A tyrosine in a loop, with a run of acidic residues just before it, marks this site on a protein annotated as the molecular chaperone DnaK from an Oceanospirillaceae bacterium. The structures and binding effects described here were all computed, and none was measured.

Target sequence: MSLSEKDLLAMPADDYMNDVQISFFKQRLLDKQRVLQERLNGHQKVMVGERAPDAADMASGEESRSLAMSFVSRDTAELKRVSLALAAITEDEYGYCQETGVEIGIPRLLAVPESLYSVEAMSVIEAQRQHLRGVA

Starting 69-residue minibinder: PPSPEARREVARLEEILAVMEARGSSPNKIKQARKLIARLRAAADGRRSPDGISPAQWRRLARRVRALP

Computed backbone of the complex, before any changes:
């Protein structure tokens, strides 16, 4: 019997990141990793001219390669976040903000399982980056 | 990283675990606390281990233990 998202959301707060929840998110991250790797391989072949752009991506060949480069950049960054989340499972740190140690939360992890920071911590990190970038 | 300060902090975290056990805290929380404290104690004692702990990781794990009660 497979565990549903509804079942995860109904679990007591004290069960946060027990073995059942970790197994659920590990499987999601592995599935996401596989999909991203397949998508990345396809865009890389278009980018280097090994494969013609399909009709859905059709513009000129030059424009299609430029779009593929943009997608490769995004997919590579996302794959890195997925890999870091899988590493966090191995280190027994998954589900907790890597900045503050507070719970990220089941709803956020259901939406974005590769999340490594709480929403609150991300707001602080972004504010700090704006101050640093504002240096003359 | 080995230091008298690290050993003192681990000792305080071990007291938190003892209180959690005495109060009958959630088995899941006790399991997590024991795991984290064991890693922090090994690092504080300077045990040779492939899973060294960076200062940032040390702070995160210690904060998690303090938040479990």
């Amino acid at each position: 019997m497979s565990l549903s998202e509804k079942d995860l959301l109904a679990m007591p707060a004290d069960d946060y990141m027990n073995d059942v929840q970790i197994s659920f998110f590990k499987q999601r991250l592995l599935d996401k990793q596989r999909v991203l790797q397949e998508r990345l391989n396809g865009h890389q072949k278009v980018m280097v001219g090994e494969r013609a752009p399909d009709a859905a991506d059709m513009a000129s060949g030059e424009e299609s390669r430029s779009l593929a480069m943009s997608f490769v950049s995004r997919d590579t960054a996302e794959l890195k976040r997925v890999s870091l989340a899988l590493a966090a499972i191995t280190e027994d740190e998954y589900g907790y903000c890597q900045e503050t140690g507070v719970e990220i939360g089941i709803p956020r992890l259901l939406a974005v399982p590769e999340s490594l920071y709480s929403v609150e911590a991300m707001s602080v990190i972004e504010a700090q980056r704006q101050h640093l970038r504002g240096v003359a | 990283p080995p230091s008298p300060e690290a050993r003192r902090e681990v000792a305080r975290l071990e007291e938190i675990l003892a209180v959690m056990e005495a109060r009958g805290s959630s088995p899941n929380k006790i399991k997590q606390a024991r795991k984290l404290i064991a890693r922090l104690r090994a690092a504080a004692d300077g045990r040779r281990s492939p899973d060294g702990i960076s200062p940032a990781q040390w702070r995160r794990l210690a904060r998690r233990v303090r938040a479990l009660p």

That tyrosine, the target's Tyr96, lay between two acidic patches: Asp14, Asp15 and Asp19 on one side, and Glu91, Asp92 and Glu93 on the other. The binder's helix 2 spanned both, while helix 3 faced Glu93 and the target loop beyond it. Each candidate carried two binder mutations and was compared with the parent, the best design so far.

## Candidate 1: S26R and R64K

Ser26, in a binder loop, rested against target Asp14. Arg64, on helix 3, hydrogen-bonded to the backbone of target Asp92 and packed against Tyr96 and Gly101. The pair gave a large predicted loss, and the model could not place the binder reliably. Lysine keeps arginine's charge but lacks its flat, hydrogen-bonding tip, which may have mattered.

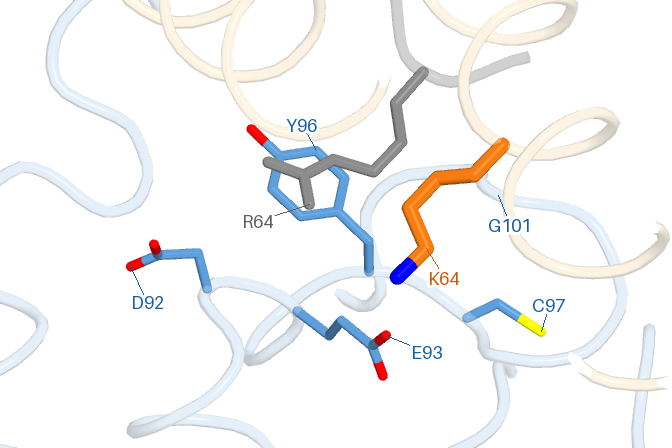
R64K near target Asp92, Tyr96 and Gly101, with the old side chain gray, the new one orange and target residues blue. Dashes in these pictures mark polar contacts in a single prediction; only those that persist from model to model count as bonds in the text.

## Candidate 2: Q57N and L61Y

On helix 3, Gln57 hydrogen-bonded to target Glu93 and Leu61 packed against it. This candidate was predicted to bind better and became the parent. Asn57 made no lasting contact, but Tyr61 both packed against Glu93 and hydrogen-bonded to it, a plausible source of the gain. Binder Arg39 moved its salt bridge from Glu91 to Asp92.

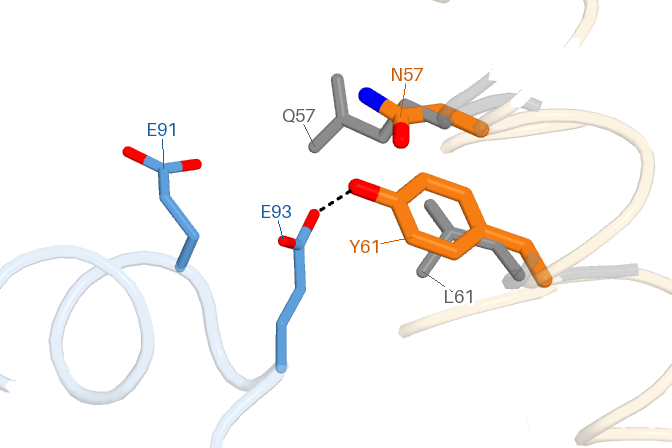
L61Y and Q57N beside target Glu91 and Glu93.

## Candidate 3: K29M and Y61R

Lys29, on helix 2, lay against target Asp14 in a salt bridge, and Tyr61 held Glu93. The mutations were predicted to be harmful together and were dropped. Met29 kept only the packing, while Arg61 and Arg39 formed salt bridges with Glu93 and Glu91, respectively. These apparently could not replace the lost charge pair and ring.

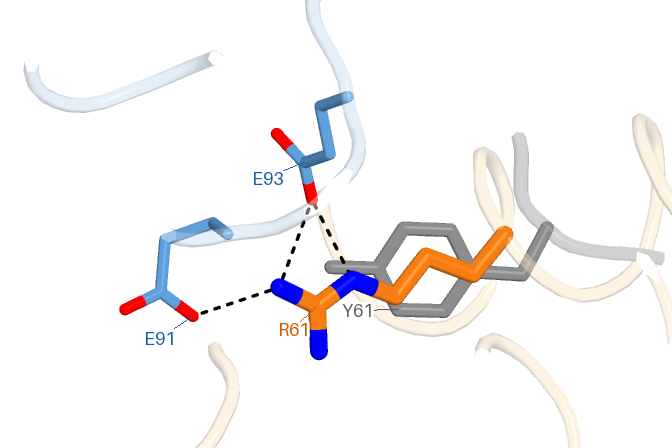
Y61R beside target Glu91 and Glu93.

## Candidate 4: R60T and R63Y

On helix 3, Arg60 formed a salt bridge with target Glu93 and gripped Gln98, while Arg63 packed against Thr100 and hydrogen-bonded to its backbone. Replacing both brought a predicted gain and a new parent. Thr60 settled against target Thr100 and Gly101, and Tyr63 against Gly101 and Val102. This uncharged stretch may favor close packing over long, charged side chains.

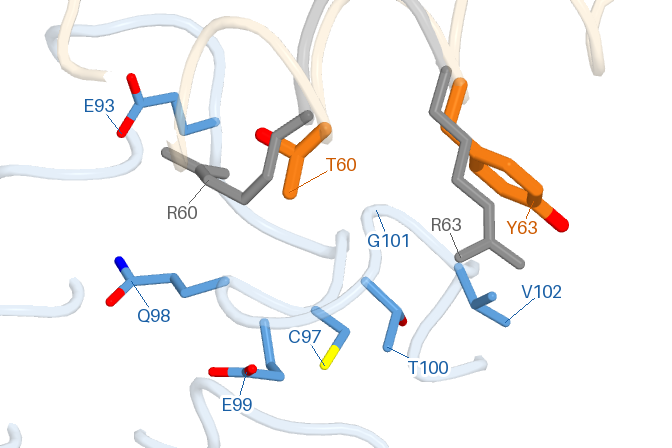
R60T and R63Y along target Gln98 to Val102.

## Candidate 5: N28K and Y63D

Asn28, on helix 2, hydrogen-bonded to the backbone of target Asp14 and Tyr16 and touched Asn18. Tyr63 covered target Gly101 and Val102. By the model, this candidate was far less likely to bind, and its position was uncertain. Lysine probably could not copy the amide's backbone bonds, and aspartate brought negative charge toward an acidic surface.

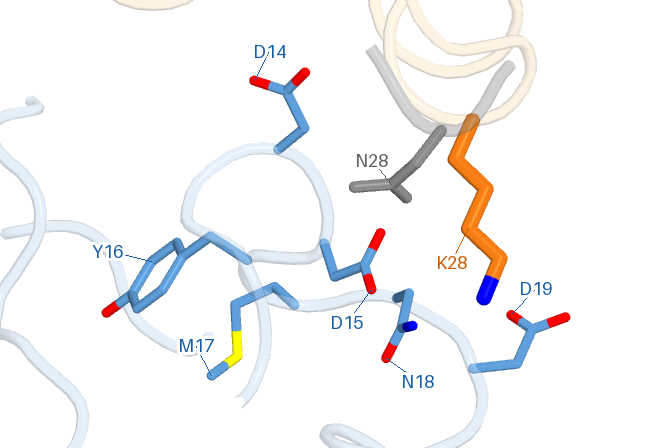
N28K overlaid on the parent's pose, near target Asp14, Tyr16 and Asn18.

## Candidate 6: K29R and R39Y

Lys29 paired with target Asp14. Arg39, further along helix 2, bonded to the backbone of target Glu91 and paired with Asp92. The result was a large predicted loss, with no dependable binding position. Tyrosine removed a charge facing the acidic patch, although the bulkier Arg29 may also have contributed.

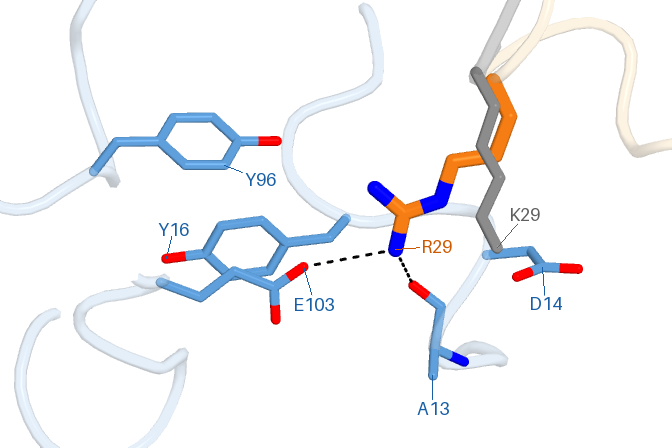
K29R near target Asp14, Tyr16 and Tyr96.

## Candidate 7: K29P and Y61F

Lys29 supplied a salt bridge to target Asp14, and Tyr61 a hydrogen bond to Glu93. This candidate was predicted to bind worse. Pro29 and Phe61 still packed against those partners, but both polar interactions vanished, which probably outweighed a new hydrogen bond from binder Ser26 to Asp14.

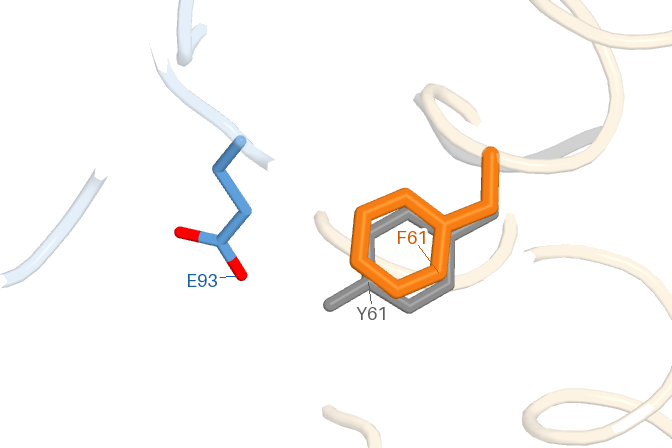
Y61F beside target Glu93.

## Candidate 8: N28Q and Q32L

Asn28 bonded to the backbone of target Asp14 and Tyr16. One helical turn away, Gln32 bonded to the Tyr16 backbone and to Tyr96. The pair was predicted to be very harmful, and no convincing complex emerged. Leucine's side chain cannot hydrogen-bond, and glutamine's extra carbon may have misplaced the amide at position 28.

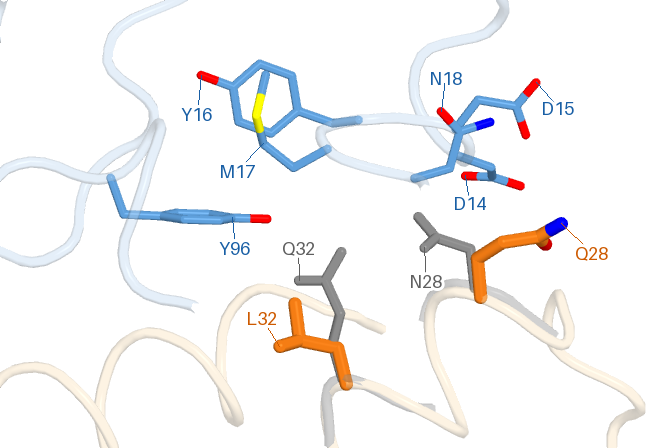
N28Q and Q32L overlaid on the parent's pose, near target Asp14, Tyr16 and Tyr96.

## Candidate 9: K35M and N57R

Lys35, on helix 2, formed a salt bridge with target Asp92, while Asn57 only grazed Glu93. The model rated this candidate more likely to bind, and it became the parent. Met35 packed against Asp92, Arg57 formed a salt bridge with Glu93, and Asn28 gained contact with target Asp15. With Arg39 already pairing with Asp92, a charge may have been more useful at 57 than at 35.

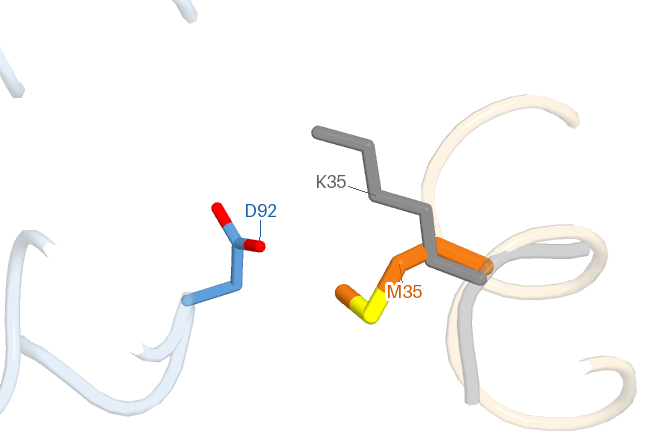
K35M beside target Asp92.

## Candidate 10: K31Y and T60K

Lys31, on helix 2, paired with target Asp19, and Thr60 rested on Thr100 and Gly101. A large predicted loss followed. Tyr31 gave up the salt bridge and merely brushed target Asp92. Lys60 reached Gln98 and Glu99 but left Thr100, so either mutation could have been costly.

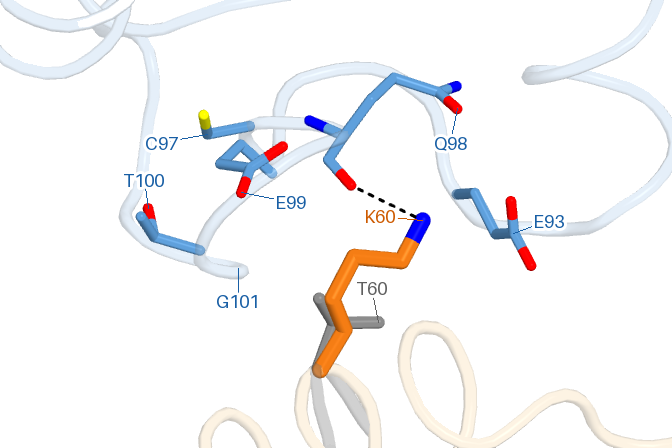
T60K along target Gln98 to Gly101.

## Candidate 11: T60N and R64T

Thr60 packed on the target loop, while Arg64 touched the Asp92 backbone, Tyr96 and Gly101. This candidate was predicted to bind worse. The binder adopted a different pose, with Asn60 bonding to the backbone of target Glu99 and Thr64 to that of Thr100. Threonine was probably too short to preserve arginine's contacts.

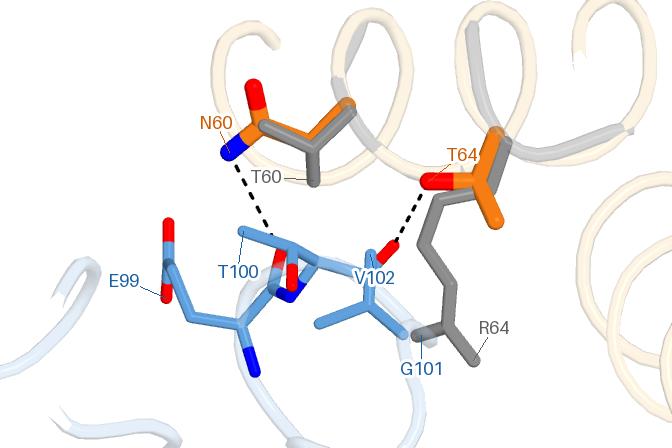
T60N and R64T near target Glu99 to Val102, with the parent overlaid on the new pose.

## Candidate 12: M35K and T60R

Met35 lay against target Asp92, and Thr60 against Thr100 and Gly101. Restoring the starting residues was predicted to be very harmful. Lys35 and Arg60 regained their salt bridges to Asp92 and Glu93, but neither position 60 nor Arg64 now packed against Gly101. Close fit there may matter more than extra charge pairs.

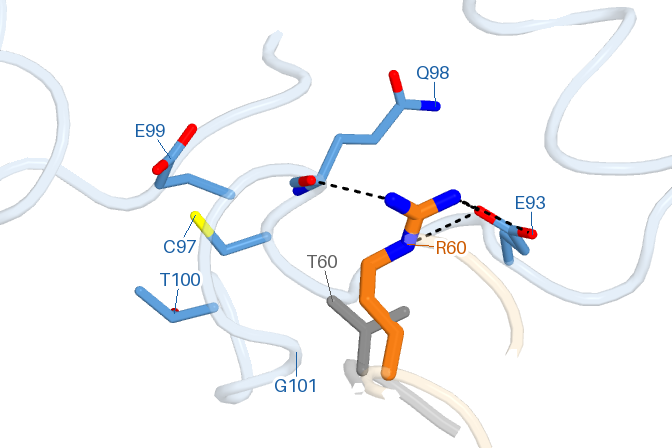
T60R near target Glu93, Gln98 and Gly101.

## Candidate 13: N28Q and Y61F

Asn28 held the backbone of target Asp14 and Tyr16, and Tyr61 held Glu93. By the model, binding became far less likely, with no trustworthy pose. Phe61 had allowed a pose in candidate 7, whereas every candidate replacing Asn28 lacked one, so suspicion fell mainly on N28Q.

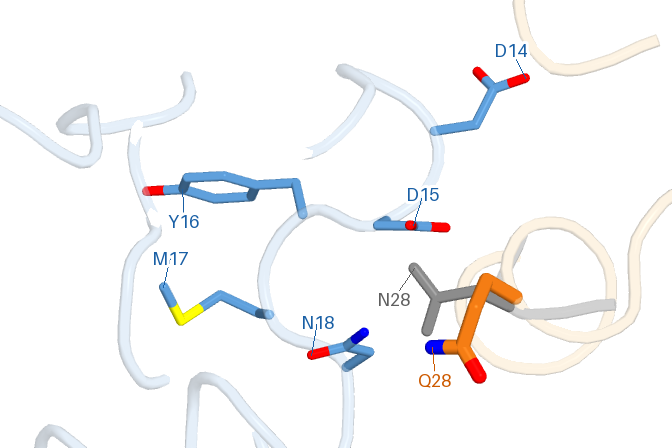
N28Q near target Asp14 to Asn18.

## Candidate 14: K29Q and K31L

Lys29 and Lys31 formed salt bridges with target Asp14 and Asp19, respectively. This candidate was predicted to bind much worse, and its placement was unresolved. Neutralizing both lysines probably left too little attraction to this acidic patch.

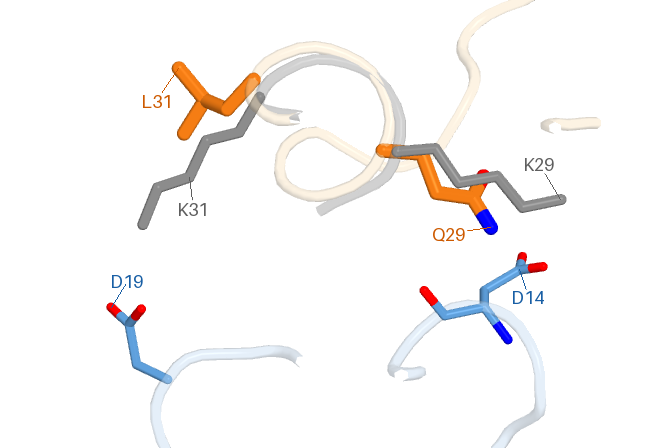
K31L and K29Q overlaid on the parent's pose, near target Asp14 and Asp19.

## Candidate 15: R39Q and Y63A

Arg39 engaged target Glu91 and Asp92, while Tyr63 covered Gly101 and Val102. The predicted loss was large, and the model found no reliable arrangement. Removing a charge and a broad packing surface together may have loosened both helices' hold.

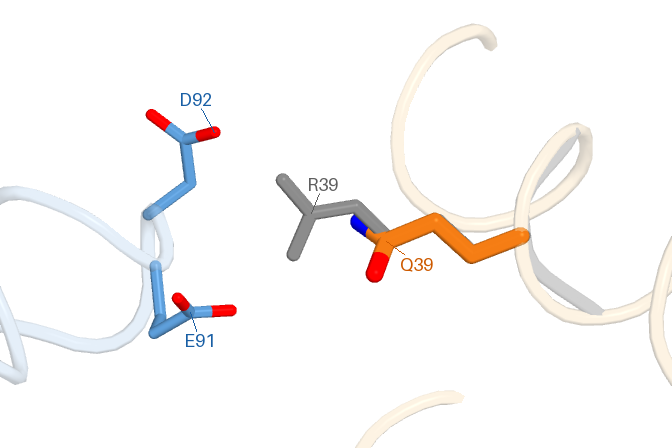
R39Q overlaid on the parent's pose, near target Glu91 and Asp92.

## Candidate 16: S26Y and T60Q

Ser26 touched target Asp14, and Thr60 touched Thr100 and Gly101. This candidate was predicted to bind far worse. Tyr26 still packed against Asp14 and Gln60 shifted toward Glu93, but binder Lys29 and Lys31 both lost their salt bridges. The bulky ring may have displaced the start of helix 2.

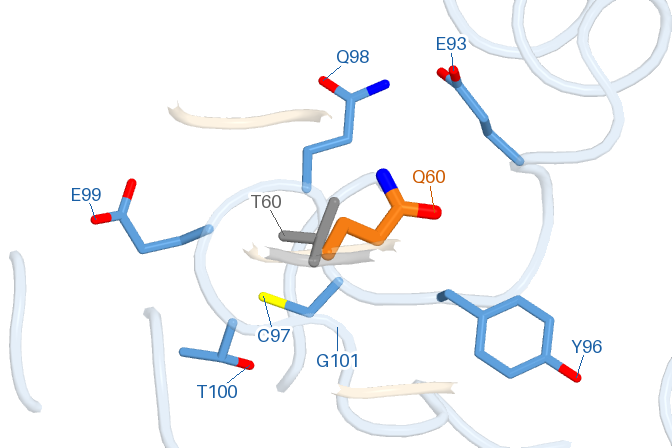
T60Q near target Glu93, Thr100 and Gly101.

## What the predictions favor

Candidate 9 was the best design, carrying K35M, Q57R (by way of asparagine), R60T, L61Y and R63Y. It was predicted to bind far better than the starting design, with a confidently modelled interface.

Final sequence: PPSPEARREVARLEEILAVMEARGSSPNKIKQARMLIARLRAAADGRRSPDGISPARWRTYAYRVRALP

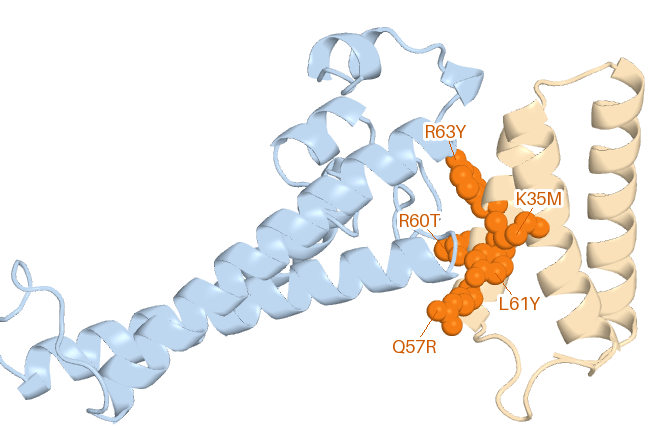
The final complex, with the target pale blue, the binder pale orange and side chains that differ from the start as orange spheres.

Because mutations came in pairs, the preferences at single positions remain inferences. At the first acidic patch, the predictions favored a small Ser26, lysines at 29 and 31 for target Asp14 and Asp19, and the amides of Asn28 and Gln32 for the target backbone and Tyr96. At the second, they favored Arg39 and an uncharged Met35 at target Asp92, with Arg57 and the hydroxyl-bearing Tyr61 at Glu93. Along target Thr100 to Val102, they favored a compact Thr60 and an aromatic Tyr63, with Arg64 reaching across to Tyr96 and the Asp92 backbone.

The changes to avoid, by the model, were neutralizing positions 29, 31 or 39, lengthening the side chains at 26, 28 or 60, and replacing Tyr61, Tyr63 or Arg64. Even on this acidic target, positive charge appeared to help only where it reached a partner without disturbing the packing around it.